The binder covers a largely helical surface on a Mycobacteriaceae pyridoxamine 5'-phosphate oxidase putative domain-containing protein. One target helix presents a tryptophan among several arginines, and the preceding loop and a second helix complete the site. All structures and binding effects described here are computed; none is measured in the laboratory.

Target sequence: MFQAIHASHNGCLYKVELQGTGDIADLVREHRLETVTTRAGDVFWFTPATHSSHTQLNRRATELLITTTGFTAQQVPLLRGNVVITGIDAHGNPAGLSDPQLRRLANVEPNARELWVLSRRYIRDDRAQRRAARATQVTHMDAITRPWT

Starting minibinder, 92 residues: MSIEELFEEMEKLFYKLLDNDDNDEENDRLMNIFFIIVKYILKNPDDEELIKLAKKHKKVFKKFAKIFKQAGSERGKEAYRIVKDVLKIIKD

Modelled complex:
Amino acid sequence: MFQAIHASHNGCLYKVELQGTGDIADLVREHRLETVTTRAGDVFWFTPATHSSHTQLNRRATELLITTTGFTAQQVPLLRGNVVITGIDAHGNPAGLSDPQLRRLANVEPNARELWVLSRRYIRDDRAQRRAARATQVTHMDAITRPWT
Amino acid sequence: MSIEELFEEMEKLFYKLLDNDDNDEENDRLMNIFFIIVKYILKNPDDEELIKLAKKHKKVFKKFAKIFKQAGSERGKEAYRIVKDVLKIIKD
Repeated sequence: MFQAIHASHNGCLYKVELQGTGDIADLVREHRLETVTTRAGDVFWFTPATHSSHTQLNRRATELLITTTGFTAQQVPLLRGNVVITGIDAHGNPAGLSDPQLRRLANVEPNARELWVLSRRYIRDDRAQRRAARATQVTHMDAITRPWT
Repeated sequence: MSIEELFEEMEKLFYKLLDNDDNDEENDRLMNIFFIIVKYILKNPDDEELIKLAKKHKKVFKKFAKIFKQAGSERGKEAYRIVKDVLKIIKD
């Protein structure tokens, strides 16, 4: 059992106890996992899947990522869906977060400039997502309304 | 720079940066000016000339609130609350 953070797509952080990679996949709700590892040894687990709720922007996880890496607010990847954060052991395997790591991750926040830039990116992303959804809807409607030949 | 010039610069930078390529220096400048103005309003809620000037820029403050509301972190919620307090002071 090791300590980790579950950054839910609902915007909340939960401290969780995991037994292994299978539990990470269960929380992310997908077996296809990608990672970003910080210089401090924090590992962010997420899925590249695009179906269902996996496209939902995870603002809190994205804000954690910027505070633990060298990304600028303009460049940080926008994380989506459920995100799990673990430590890493000497062999490169997922491991528990120490109590200092947990406290740091729970309390570190972007500065006001970073939040201003990120929040504008969130609005632009939401507009882009709605535009893409409308384009898909129109294409689908065209396909099902085409005259029978 | 006069308080009037600060308000005009804030609005100019706000709209320049809203949907355009970001510039770190300009974003820093906007945030510095924004918080100077906000602090001045909150410390001087009975200054009739200041409040009259701030009302001319009411729409910009409403947009700041909308944007900071999108943040996921507590610092963003605090910025949102601060702008809402300004809006209460300058409300008709």

Binder residues F14, L30, M31, F64, I67 and F68 gather around target W116, while binder D24 and D28 form salt bridges with target R113. Binder residues 70–75 reach target R59, E63 and the loop at E109. Every mutation below is in the binder.

## Design 1: D28Y, S73H

D28 pairs with target R113, and S73 hydrogen-bonds to target E63 and rests against E109. With both mutated, the design is predicted to bind far worse than the start. No reliable binding geometry emerges; lost polar contacts or added bulk at either position may be responsible.

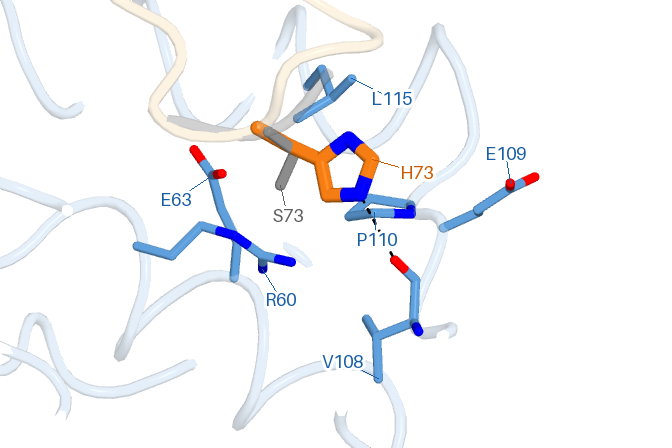
S73H near target E63 and E109, with the old side chain gray, the new one orange and target residues blue. Here and below, any dashes link polar atoms that lie close in one sampled model; a bond that most other predictions lack is treated as absent in the text.

## Design 2: R75N

R75, in helix 4, hydrogen-bonds to the target backbone at E109 and P110 and lies against N111 and L115. The mutant underperforms in silico and cannot be placed with confidence. Asparagine is probably too short to span these contacts.

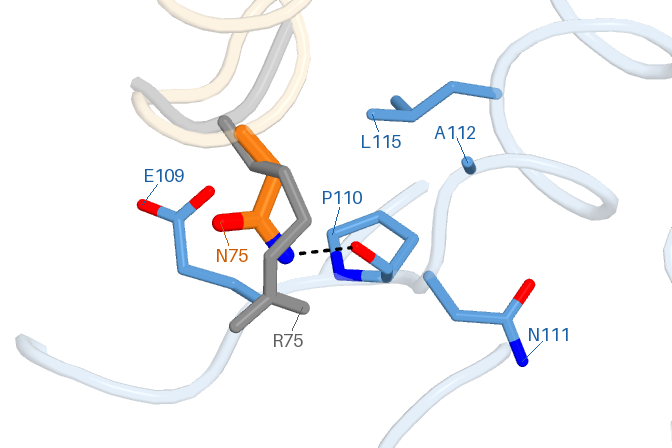
R75N beside target E109, P110, N111 and L115.

## Design 3: L17A

L17, in helix 1, makes a backbone hydrogen bond to target R120. The modelled interface improves greatly with alanine, making this design the running best. A17 keeps that bond and now touches target W116, while binder N20 gains a hydrogen bond to target R124. The smaller side chain may let the helix settle closer, although binder N27 loses its contacts with target V117 and R120.

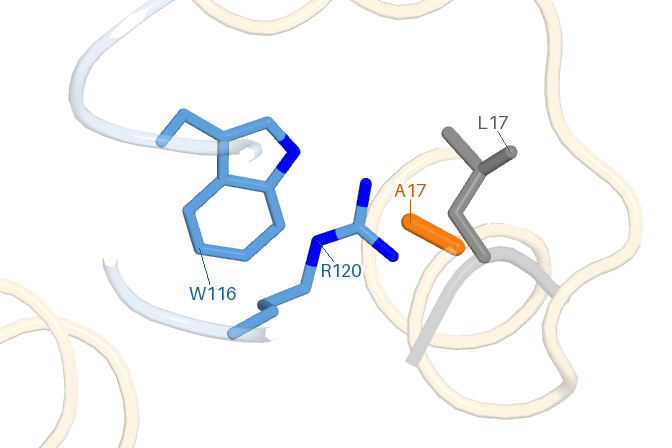
L17A beside target W116 and R120.

## Design 4: E74K

E74, in helix 4, only grazes target E109. Reversing its charge gives worse predicted binding than the running best. Lysine is equally peripheral, and the contacts do not explain the decline.

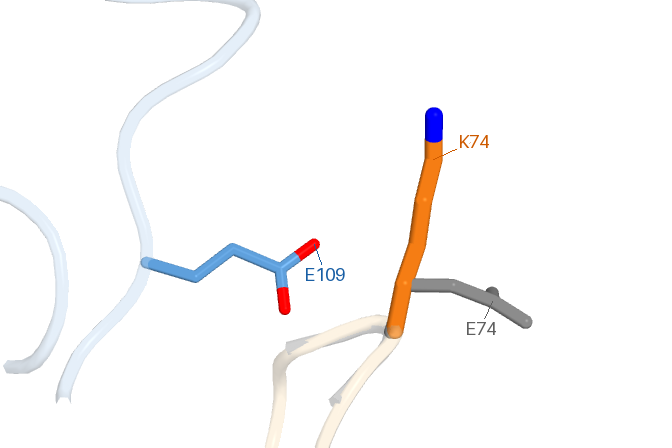
E74K beside target E109.

## Design 5: G72A, I89L

Loop residue G72 bonds through its backbone to target E63; I89 has no lasting target contact. The modelled interface deteriorates. A72 trades that bond for packing against target R59 and R60, and binder F68 leaves target W116. These losses may outweigh the gains, but neither mutation is isolated.

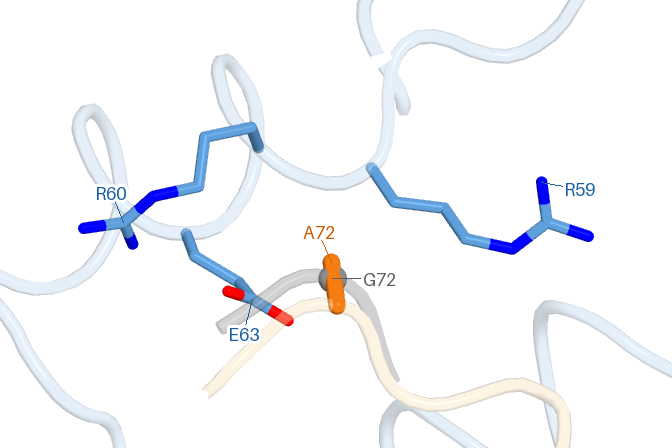
G72A among target R59, R60 and E63.

## Design 6: K63I, G72A, R75N

K63 lies outside the interface, G72 bonds to target E63, and R75 holds the target's E109 loop. This combination underperforms heavily in silico. A72 adds packing against target R59 and R60, but N75 loses target P110 and L115. As in design 2, shortening the arginine is a likely contributor.

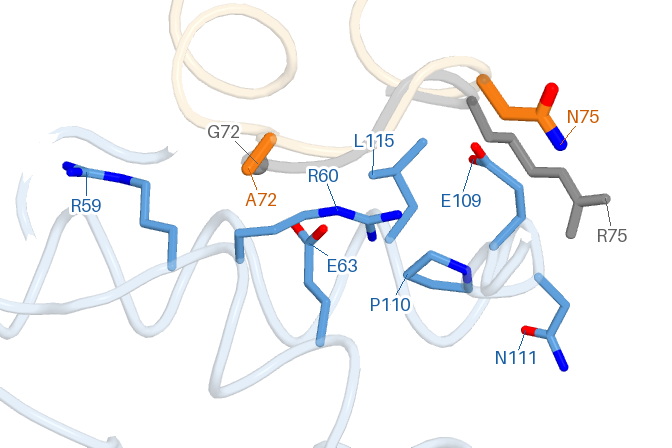
R75N and G72A with target R59, R60, E63, E109 and L115.

## Design 7: D28S, I36T

In helix 2, D28 forms a salt bridge with target R113, whereas I36 makes no persistent target contact. Predicted binding is far worse, with no dependable placement of the binder. Losing the charge pair is the more obvious suspect.

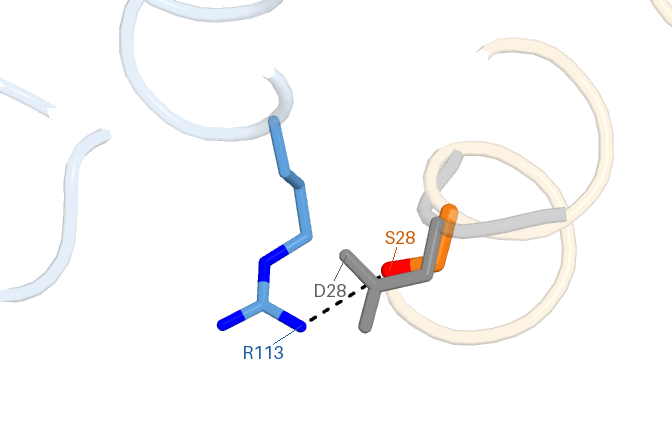
D28S beside target R113.

## Design 8: N20D, D22Y, A71E

In the binder's loops, N20 hydrogen-bonds to target R124, D22 pairs with target R120, and A71 brushes target E63, L115 and Y122. The design falls far behind in silico, and its position is uncertain. Removing a salt bridge or crowding a glutamate near target E63 could each be costly.

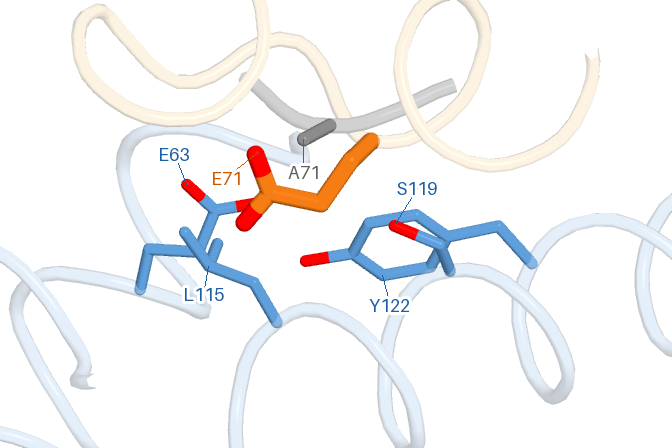
A71E laid onto the earlier design's pose, near target E63, L115, S119 and Y122.

## Design 9: D28S

D28, the partner of target R113, is now mutated alone. The design is predicted to bind far worse and again finds no convincing orientation. I36T is therefore unnecessary for a loss like that of design 7. Short, neutral serine probably cannot replace the carboxylate's attraction to arginine.

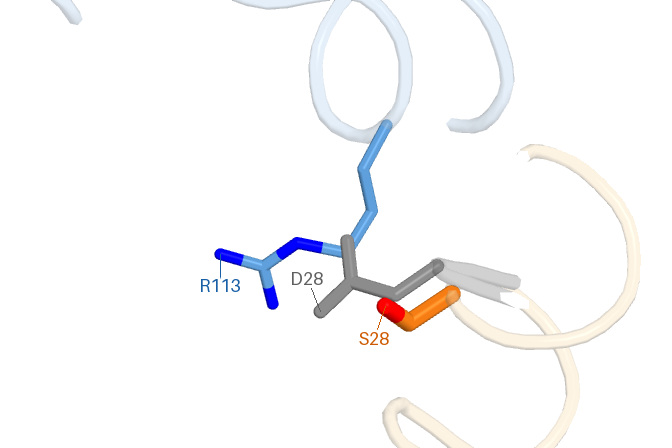
D28S with target R113.

## Design 10: F35Q, I67T, G72A

F35 skims target A112, I67 in helix 3 lies against target W116, S119, R120 and I123, and G72 bonds to target E63. The design outperforms the running best in silico, and all three mutations carry forward.

Q35 stays marginal, and T67 retains all its partners except R120. A72 packs against target R59 and R60 while keeping its E63 bond, and binder R75 extends its contacts with the target loop. The added packing may help, but G72A also appears in two poorer designs, so the credit belongs to the combination.

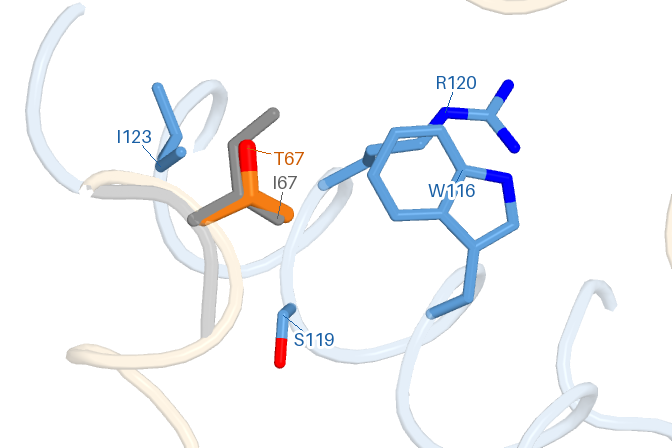
I67T among target W116, S119, R120 and I123.

## Design 11: E74K, A79L

In helix 4, E74 scarcely reaches target E109, and A79 has no steady target partner. Predicted binding improves, and this design becomes the running best. K74 remains peripheral, while L79 reaches target A112. Because E74K alone was unfavorable in an earlier background, leucine's new hydrophobic contact is the likelier source of the gain.

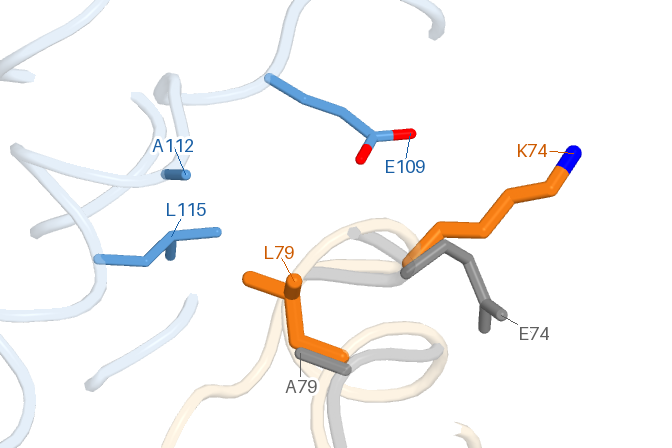
A79L and E74K near target E109, A112 and L115.

## Design 12: M31W, K74A, R75M

M31 lies against target A112, R113 and W116, K74 grazes target E109, and R75 bonds to the target backbone at E109 and P110. The modelled interface deteriorates sharply. W31 keeps the same partners and A74 gains a backbone bond to E109, but M75 cannot make arginine's side-chain hydrogen bonds. Binder A17 and D24 also lose contacts, perhaps displaced by the bulkier W31.

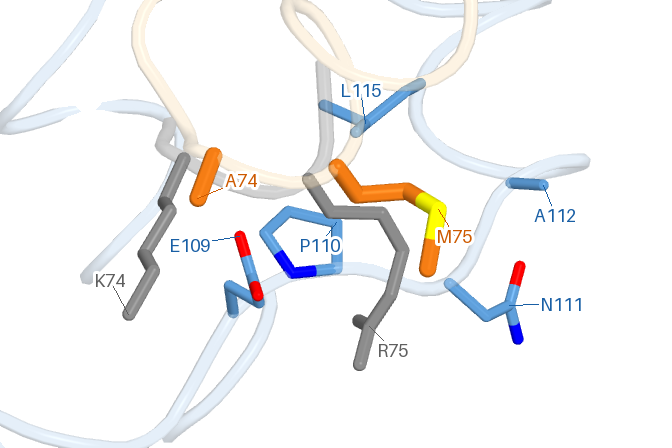
R75M and K74A beside target E109, P110, A112 and L115.

## Design 13: F14I, M31L, K74N

F14 and M31 both touch target W116, and K74 sits at the edge of target E109. Predicted binding is essentially unchanged, so the running best stands. I14 and L31 still contact W116, and N74 bonds through its backbone to E109. Positions 14 and 31 appear to tolerate these hydrophobic replacements.

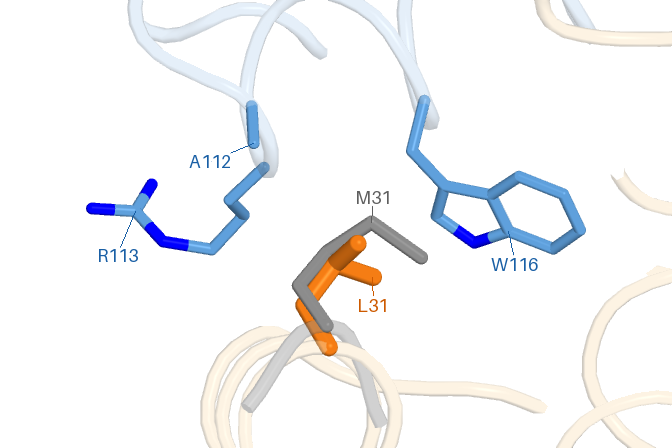
M31L beside target A112, R113 and W116.

## Design 14: A72N

A72 rests against target R59 and R60 and bonds to E63. Asparagine here underperforms by a wide margin in silico. It reaches the backbone of target G11 but leaves R60, and binder S73 loses its side-chain bond to target E63. A larger polar residue probably fits this loop poorly.

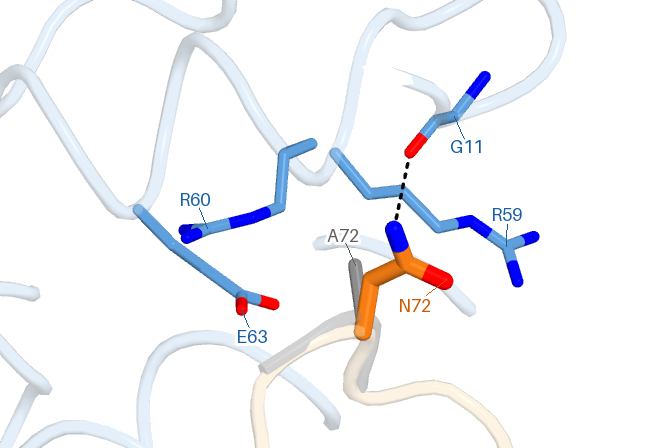
A72N among target G11, R59, R60 and E63.

## Design 15: L30P, A71G

L30 contacts target W116, and A71 lightly touches target E63, L115, S119 and Y122. The mutant is predicted to bind far worse, with no well-defined complex. Proline probably disrupts helix 2, and glycine may loosen the loop.

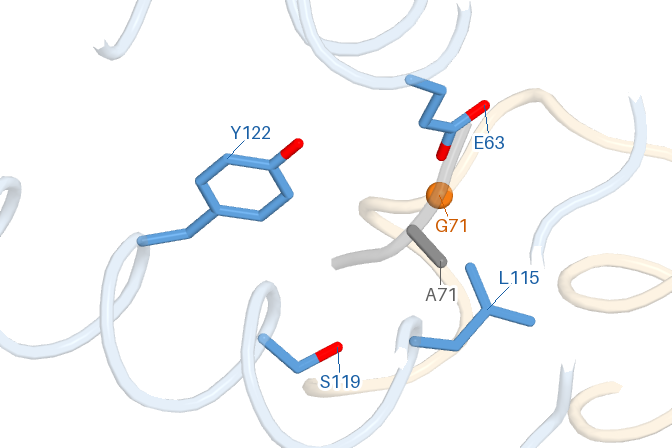
A71G near target E63, L115, S119 and Y122.

## Design 16: N27D, L30A, T67I

N27, L30 and T67 all touch target W116, and N27 also hydrogen-bonds to it. The modelled interface deteriorates greatly. D27 gains a salt bridge with target R120 and I67 keeps threonine's partners, but A30 and binder F68 no longer reach W116. The thinner packing around the tryptophan may cost more than the new charge pair supplies.

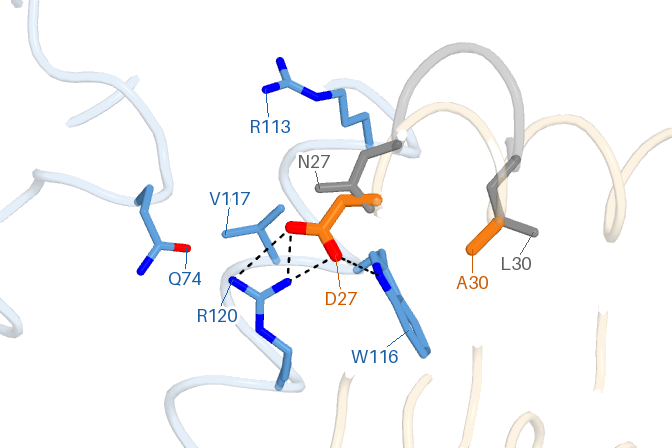
N27D and L30A with target R113, W116, V117 and R120.

## The final design

Design 11 is the best overall. It carries L17A, F35Q, I67T, G72A, E74K and A79L, has a confidently modelled interface, and is predicted to bind far better than the start.

Final sequence: MSIEELFEEMEKLFYKALDNDDNDEENDRLMNIFQIIVKYILKNPDDEELIKLAKKHKKVFKKFAKTFKQAASKRGKELYRIVKDVLKIIKD

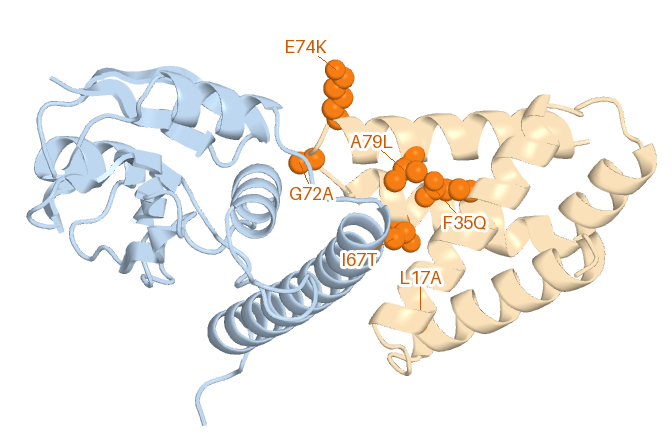
The final complex, with the target pale blue, the binder pale orange and side chains that differ from the start as orange spheres.

## What the target wants

The predictions favor a hydrophobic enclosure for target W116, built from binder positions 14, 30, 31, 64 and 68, with a small alanine at 17 and polar N27 and T67 alongside. They also favor aspartate at binder position 28 to pair with target R113, and arginine at 75 to hydrogen-bond to the target's loop backbone. Leucine at binder position 79 appears to add useful packing against target A112, and position 72 suits a small side chain.

The predictions disfavor removing the binder's D28 charge, replacing R75 or placing asparagine at 72. Combined mutations also argue, less directly, against proline or alanine at 30 and against disturbing binder loop residues N20, D22, A71 and S73.